Reading a nanobody interface with a DNA repair methyltransferase

The starting design is a nanobody that sits against a largely helical patch of methylated-DNA--protein-cysteine methyltransferase from Microctonus. All structures and binding outcomes here come from a model, and none has been measured. Residues are numbered sequentially along each chain, not by an antibody scheme.

Target sequence: MVIKVFTMNLNEYNNAVNLSKFKIIYGIHSSPFGNCLIGVTDDQIAICHLWFFDNLSDVCLKIMEDEWPGIELIEDKSVTNEIIKSIFSDVDDNVSIFLKGTDFQINVWEALMNIPKGNTVTYSDVAGMIENPKAIRAVATAIASNRIGYLVPCHRVFPKNNSNTKFRWGVQRKFAMLNYEKATKVIN

Starting nanobody: QVQLQESGGGLVQAGDSLRLSCAASGRTASKYDMGWFRQAPGKEREFVAGIARSVDLTHYADFVKGRFTISRDNVKNTVYLQMNSLKPEDTAVYYCAAFGPGRLLSNLEKAAYWGQGTQVTVSS

Modelled complex:
């Protein structure tokens, strides 16, 4: 699976929204990690939102609305079902993702995507990867703000002596993602 | 400011090996992460392999399937692509690219500098 990545910093994003042509297509599906809410951009069909949850789809939808204020959200499960198959099926399809954030957040999220499947790093390693080794707390905050679970691999980052690890979608799901990746790792 | 020079391309038979080199020069050349891309005729330029400077992590496109190995010599500011078990489908111009720290190595739009390319031709 090849992942194409589109990025917009907040200025670029605000300009695109002012043109009133940015919409999100969304759907709720099963995944290997429980229920998920997936959102894709309407122009590039690029994944901009991928959240995992057990219950309360209304809460998950509200969170998506808050992450994408003023954006028209259109439910279309037939479109999103094909994207879910590309992520989790045996089909070797390409997917696209869309990252919106500050320049710092985008740099952190890009650094995460350089961590291969089957590898883990520390928060200080990520700070080193962006050549900002003193910014460990800011890196952790940026990692926690990731909107695209699994594909932007915040689950591959741990604290030193990681007995107290955290994860936006639950610590059990963090380990489930790591185990899933070990079972599906392509040997290089 | 940074200049990239690829070498090592050529015409080979299927199953052969080649080693590509990319020498980086310039005042800040040692600060960049490095990657290899390729472009076959009529196709888009695609990611092959990348190497992150600070944590020495390597990343490969799925089509590589263990046939290629990226490495770097930090003293020479040179990145290598060892290509084994070459197939006719590997025929392309191979480009070296340099990236700012922590930028996504598979995203060609994030490359700060590009080399001129070296032709690799694999005959059946």
């Amino acid at each position: 699976m090849v992942i194409k990545v589109f990025t917009m910093n907040l200025n670029e994003y605000n300009n695109a929204v002012n043109l009133s042509k940015f919409k999100i297509i969304y759907g709720i599906h099963s995944s290997p990690f429980g229920n998920c809410l997936i959102g894709v951009t309407d122009d590039q069909i690029a994944i901009c939102h991928l959240w995992f949850f057990d219950n309360l789809s209304d809460v998950c939808l509200k969170i998506m609305e808050d992450e994408w204020p003023g954006i028209e959200l259109i439910e279309d499960k037939s479109v999103t079902n094909e994207i879910i198959k590309s992520i989790f099926s045996d089909v070797d399809d390409n997917v696209s993702i869309f990252l919106k954030g500050t320049d710092f957040q985008i740099n952190v999220w890009e650094a995460l995507m350089n961590i291969p499947k089957g590898n883990t790093v520390t928060y200080s390693d990520v700070a080193g990867m962006i050549e900002n080794p003193k910014a460990i707390r800011a890196v952790a905050t940026a990692i926690a703000s990731n909107r695209i679970g699994y594909l932007v691999p915040c689950h591959r980052v741990f604290p030193k002596n990681n007995s107290n690890t955290k994860f936006r979608w639950g610590v059990q799901r963090k380990f489930a993602m790591l185990n899933y990746e070990k079972a599906t790792k392509v040997i290089n | 400011q940074v200049q990239l020079q690829e070498s090592g391309g050529g015409l080979v038979q299927a199953g052969d090996s080649l080693r590509l080199s990319c020498a980086a020069s310039g005042r800040t050349a040692s600060k960049y992460d490095m990657g290899w891309f390729r472009q076959a005729p009529g196709k888009e330029r695609e990611f092959v392999a990348g190497i992150a400077r600070s944590v020495d992590l390597t990343h490969y496109a799925d089509f590589v399937k263990g046939r290629f190995t990226i490495s770097r010599d930090n003293v020479k500011n040179t990145v290598y692509l060892q290509m084994n078990s070459l197939k006719p489908e590997d025929t392309a111009v191979y480009y070296c690219a340099a990236f700012g720290p922590g930028r996504l190595l598979s995203n060609l739009e994030k490359a700060a500098y590009w080399g001129q390319g070296t032709q690799v031709t694999v005959s059946s």

The binder's CDR3 loop supplies most of the contacts. Its Pro101 rests on target Ile130 and Glu131, while Gly102 pairs its backbone with those of target Ala111 and Met129. Binder Arg103 and Lys110 form salt bridges with target Glu110, and Leu104 and Leu105 lie against the stretch around target Met113 and Asn114. From CDR2, Val55 meets target Met129 and Leu57 meets target Pro116. Each mutant is compared with the template, the best design up to that point.

What happens with glutamate in place of the binder's Ser54, which only grazes target Gly128 and Met129? The mutant is predicted to bind much worse, and the model cannot place it with confidence. A longer, charged side chain may be hard to fit here, especially near the acidic target Glu131.

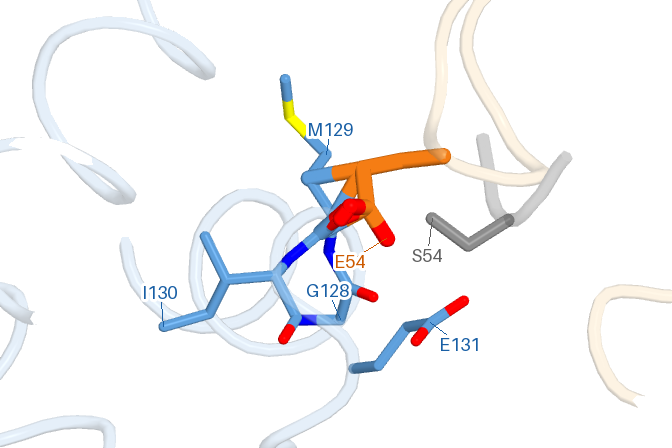
Glutamate in place of binder Ser54 near target Gly128, Met129 and Glu131, with the old side chain gray, the new one orange and target residues blue. Dashes in these pictures mark polar contacts in a single prediction; some don't hold up in repeat predictions, and the text doesn't count them.

How does the binder fare with alanine in place of Gly102, whose backbone bonds to target Ala111 and Met129? By the model, it is far less likely to bind, and no reliable pose emerges. Backbones this close probably leave no room even for a methyl group, or the loop may need a bend that only glycine adopts easily.

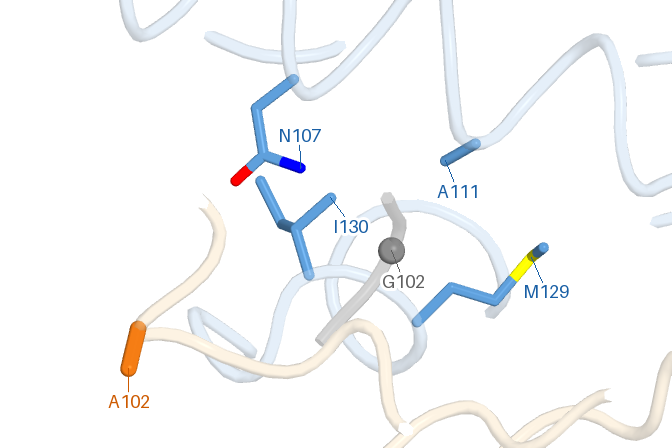
Alanine in place of binder Gly102, laid onto the template's pose near target Ala111 and Met129.

What about leucine in place of the binder's Ala52, which has no lasting contact with the target? This mutant is predicted to bind better and becomes the template. Leu52 reaches target Asn114, and binder Leu57 now meets target Asn119, although binder Arg103 and Lys110 give up some contacts. The larger side chain seems to fill space that alanine leaves empty.

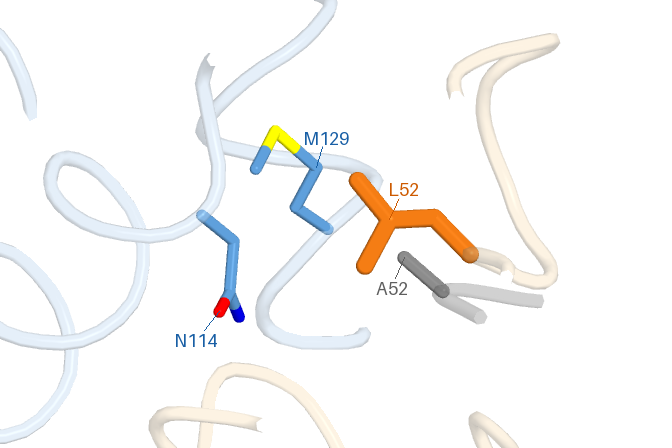
Leucine in place of binder Ala52, with target Asn114 and Met129.

Binder Asn107 now brushes target Val5, so what does leucine in place of Asn107 do? Predicted binding is much weaker, with no dependable pose. So light a contact explains little, but this asparagine bonds to the backbone of target Val5 in the starting design, something a leucine side chain cannot do.

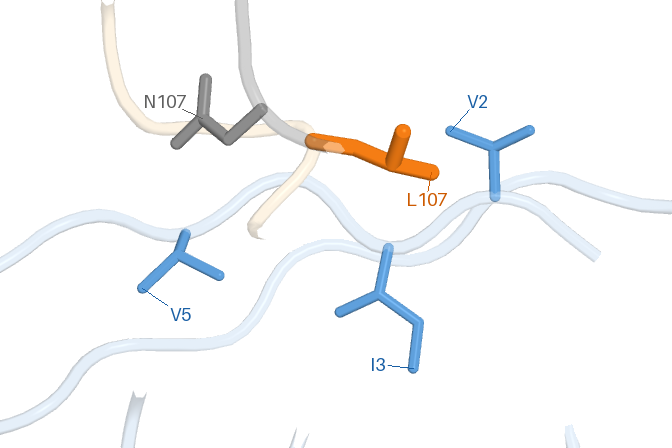
Leucine in place of binder Asn107, laid onto the template's pose near target Val2, Ile3 and Val5.

What follows from proline in place of the binder's Gly102, the backbone partner of target Ala111 and Met129? The model finds binding far less likely and settles on no pose. Proline adds bulk, stiffens the loop and lacks a backbone NH to donate, any of which could disrupt the pairing.

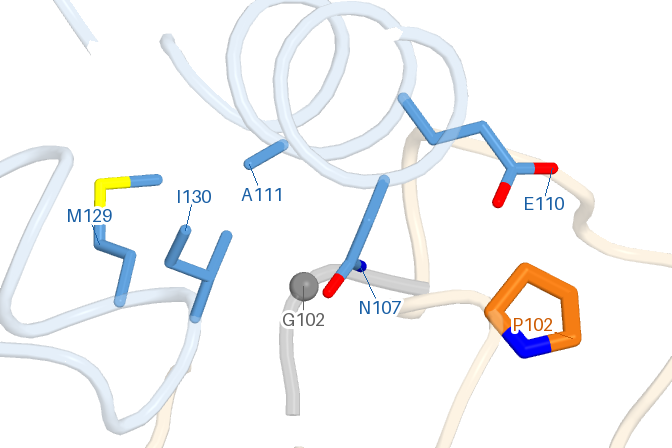
Proline in place of binder Gly102, laid onto the template's pose near target Ala111, Met129 and Ile130.

How does arginine in place of Gly102 affect the binder at that same backbone contact? It is predicted to bind much worse, again without a trustworthy pose. A flexible side chain apparently does not relieve the crowding.

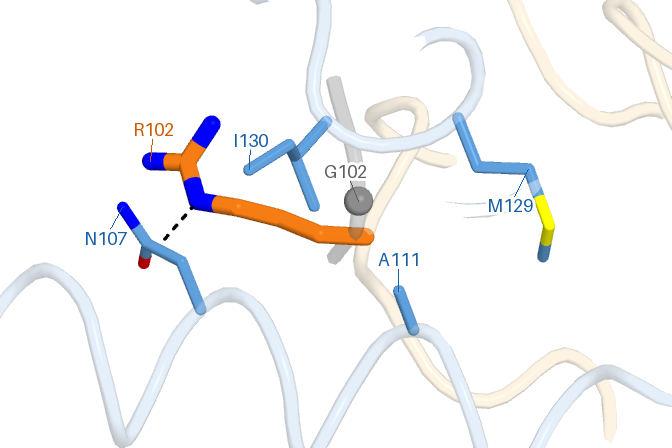
Arginine in place of binder Gly102, with target Asn107, Ala111, Met129 and Ile130.

What results from glutamate in place of the binder's Lys31 together with lysine in place of Pro101? Lys31 skims target Glu131, and Pro101 rests on that residue and target Ile130. The mutant is predicted to bind far more weakly. Both new residues keep those contacts, but binder Leu104 loses its hold on target Val5, and binder Leu105 no longer nestles against target Asn114. Losing proline may loosen the loop, or Glu31 may repel target Glu131, and the two effects cannot be separated.

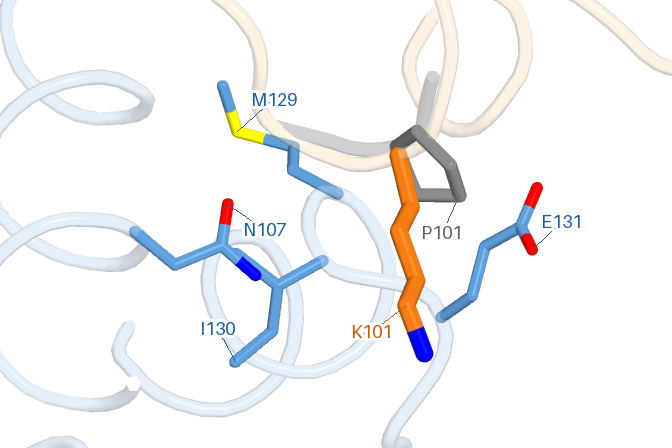
Lysine in place of binder Pro101, with target Met129, Ile130 and Glu131.

And isoleucine in place of the binder's Gly102, beside the backbones of target Ala111 and Met129? Binding is much less likely by the model, which offers no convincing placement. With small, cyclic, charged and branched replacements all faring alike, the likeliest requirement is having no side chain at all.

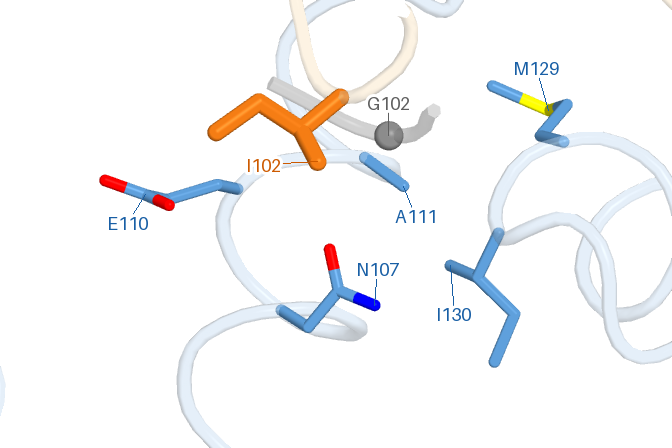
Isoleucine in place of binder Gly102, laid onto the template's pose near target Ala111, Met129 and Ile130.

What is the effect of tyrosine in place of the binder's Leu105, which lies against target Asn114 and bonds to it through its backbone? The mutant is predicted to bind worse. Tyr105 keeps both interactions and adds a hydrogen bond to the backbone of target Asn114, while the backbone of binder Leu104 gains one to target Glu110. These contacts do not explain the decline, a reminder that extra hydrogen bonds need not improve a design.

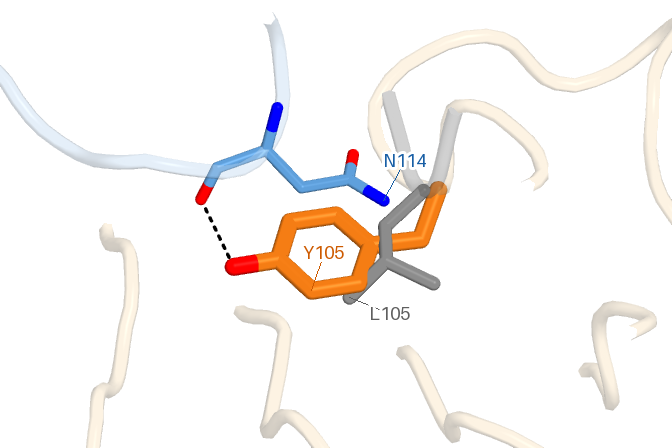
Tyrosine in place of binder Leu105, with target Asn114.

What does asparagine in place of the binder's Leu104 do where leucine touches target Val5 and Met113? The prediction is for much weaker binding. Asn104 only skims its neighbours, and binder Leu105 loses its close fit against target Asn114. A shorter, polar side chain probably covers this greasy patch poorly.

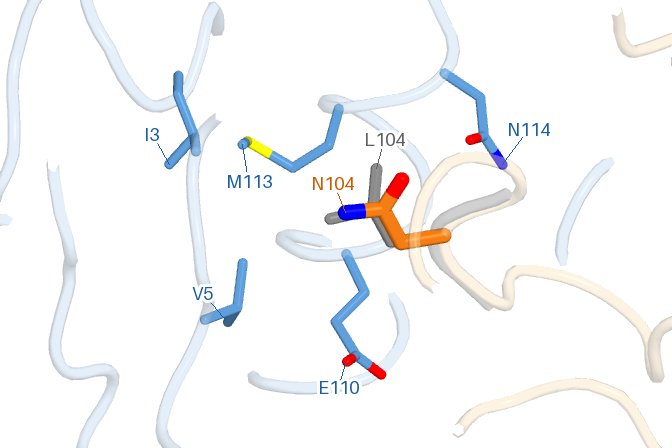
Asparagine in place of binder Leu104, with target Ile3, Val5, Met113 and Asn114.

How does the binder respond to serine in place of Thr58 along with lysine in place of Arg103? Thr58 grazes target Pro116, while Arg103 forms a salt bridge with target Glu110 and a backbone bond to target Asn114. The model rates this mutant more likely to bind, so both changes pass into the template. Ser58 still grazes target Pro116, and Lys103 keeps the backbone bond but loses the salt bridge. Binder Leu104 leaves target Val5 and gains a backbone bond to target Glu110, against which binder Lys110 settles again. The loop may sit more comfortably, though neither change can be credited alone.

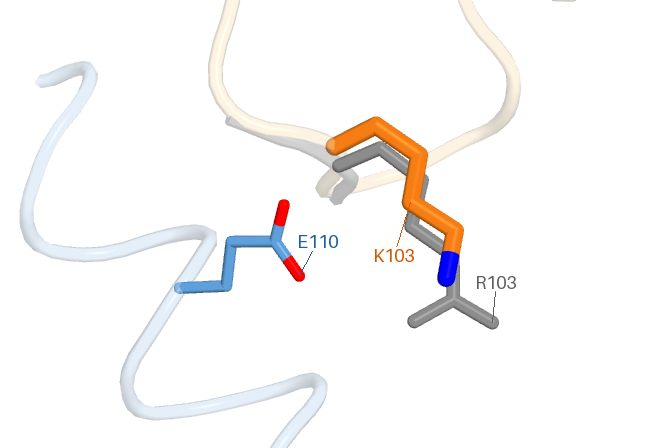
Lysine in place of binder Arg103, with target Glu110.

On this template, where binder Asn107 still brushes target Val5, what does leucine in place of Asn107 bring? It is predicted to bind much worse, once more with no clear pose. The repeat suggests that this small polar residue matters more than its contacts show, perhaps by shaping the loop.

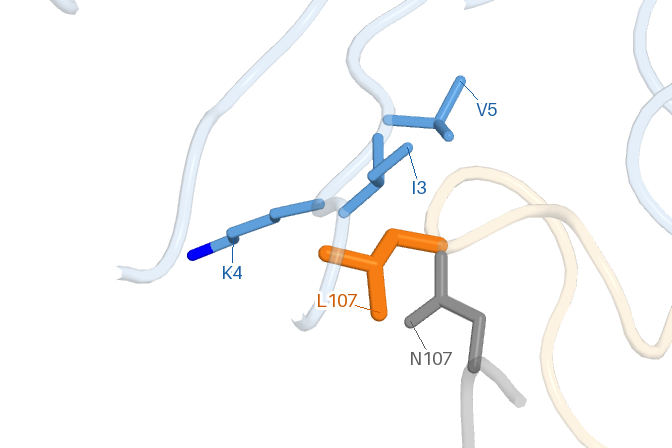
Leucine in place of binder Asn107, laid onto the template's pose near target Ile3, Lys4 and Val5.

What comes of arginine in place of the binder's Lys110, which leans on target Glu110 and forms a salt bridge with it? Tighter binding is predicted, and this mutant takes over as the template. Arg110 makes the same contacts, so they do not account for the gain, although its broad, flat charged group may engage the carboxylate better.

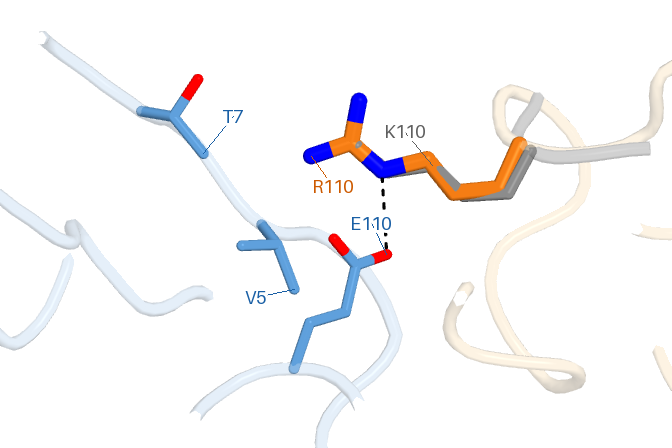
Arginine in place of binder Lys110, with target Val5, Thr7 and Glu110.

Where does leucine in place of the binder's Val55, which sits against target Asp125 and Met129, leave the design? Predicted binding is about the same, and the template keeps valine. Leu55 touches the same residues, while binder Arg53 gains contacts with target Gly128 and Glu131, and binder Lys65 with target Val186. The site appears to accept either hydrophobic side chain.

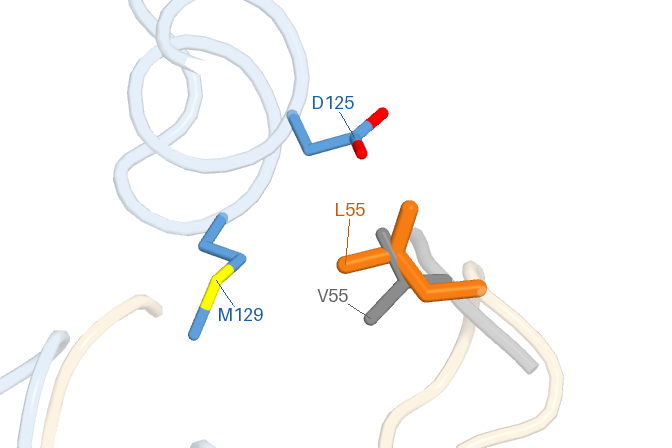
Leucine in place of binder Val55, with target Asp125 and Met129.

What happens with tyrosine in place of the binder's His59 plus asparagine in place of Leu104? His59 lightly touches target Met1, Met113, Asn114 and Pro116, while Leu104 lies on target Glu110 and Met113. By the model, the mutant is far less likely to bind. Tyr59 settles onto target Pro116, and Asn104 keeps its contacts with target Glu110 but loses Met113. Asn104 is the likelier cause, given its effect alone, but the tyrosine's share is unknown.

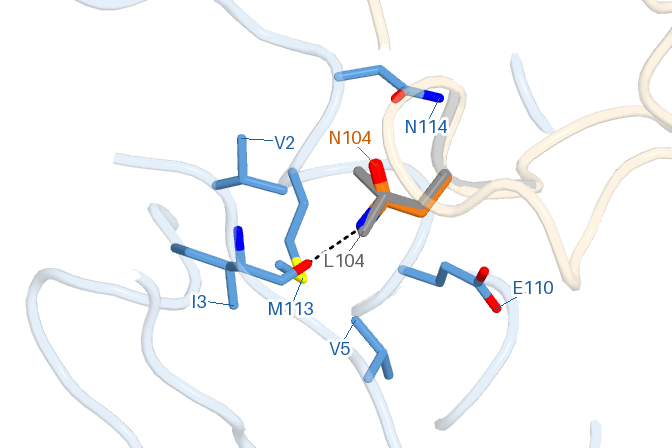
Asparagine in place of binder Leu104, with target Val5, Glu110, Met113 and Asn114.

How about glutamine in place of the binder's Lys103, whose backbone bonds to target Asn114? This mutant is predicted to bind more weakly. That bond survives, but the backbone bond from binder Leu104 to target Glu110 disappears. A positive charge near this glutamate may help even without a direct salt bridge.

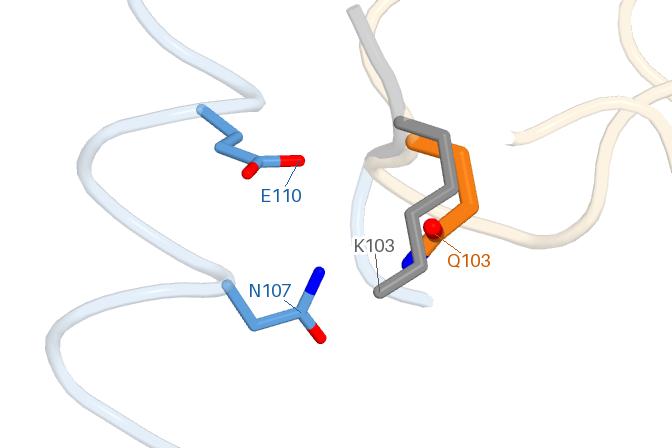
Glutamine in place of binder Lys103, with target Asn107 and Glu110.

What is the result of arginine in place of the binder's Gly102 combined with asparagine in place of Arg110? The glycine pairs with the backbones of target Ala111 and Met129, and Arg110 with the charge of target Glu110. The mutant is predicted to bind far worse. Arg102 reaches target Asn107 and Ile130 but loses the backbone pairing, and Asn110 makes no lasting contact. Other contacts shift across CDR2 and CDR3, suggesting a displaced binder. Arg102 is damaging alone, so the cost of Asn110 cannot be isolated.

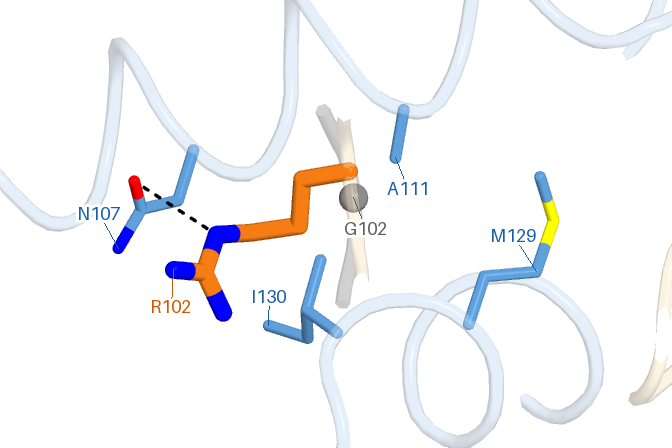
Arginine in place of binder Gly102, with target Asn107, Ala111, Met129 and Ile130.

The best design overall carries Leu52, Ser58, Lys103 and Arg110. It is predicted to bind far better than the starting nanobody, with a confidently modelled interface.

Final nanobody: QVQLQESGGGLVQAGDSLRLSCAASGRTASKYDMGWFRQAPGKEREFVAGILRSVDLSHYADFVKGRFTISRDNVKNTVYLQMNSLKPEDTAVYYCAAFGPGKLLSNLERAAYWGQGTQVTVSS

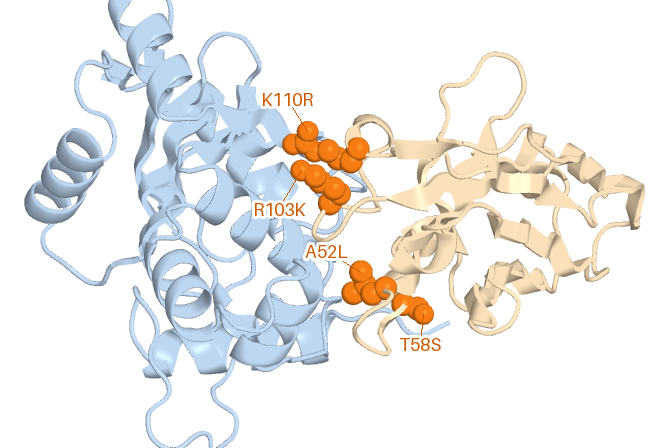
The whole final complex, with the target pale blue, the binder pale orange and side chains that differ from the start as orange spheres.

For this target, the predictions favor a CDR3 whose backbone lies close against target Glu110, Ala111, Asn114 and Met129. That means glycine at binder position 102, with leucines at 104 and 105 beside target Met113 and Asn114. Near target Glu110 they favor positive charge, with arginine at binder position 110 and lysine rather than glutamine at 103. In CDR2, leucine at 52 reaches target Asn114, and either valine or leucine at 55 covers target Met129. Salt bridges from binder Arg53 to target Glu131 and from binder Glu109 to target Lys4 also appear, though neither is tested. The binder changes to avoid, by these predictions, are any side chain at 102, glutamate at 54, asparagine at 104, tyrosine at 105, leucine at 107, and glutamate at 31 combined with lysine at 101.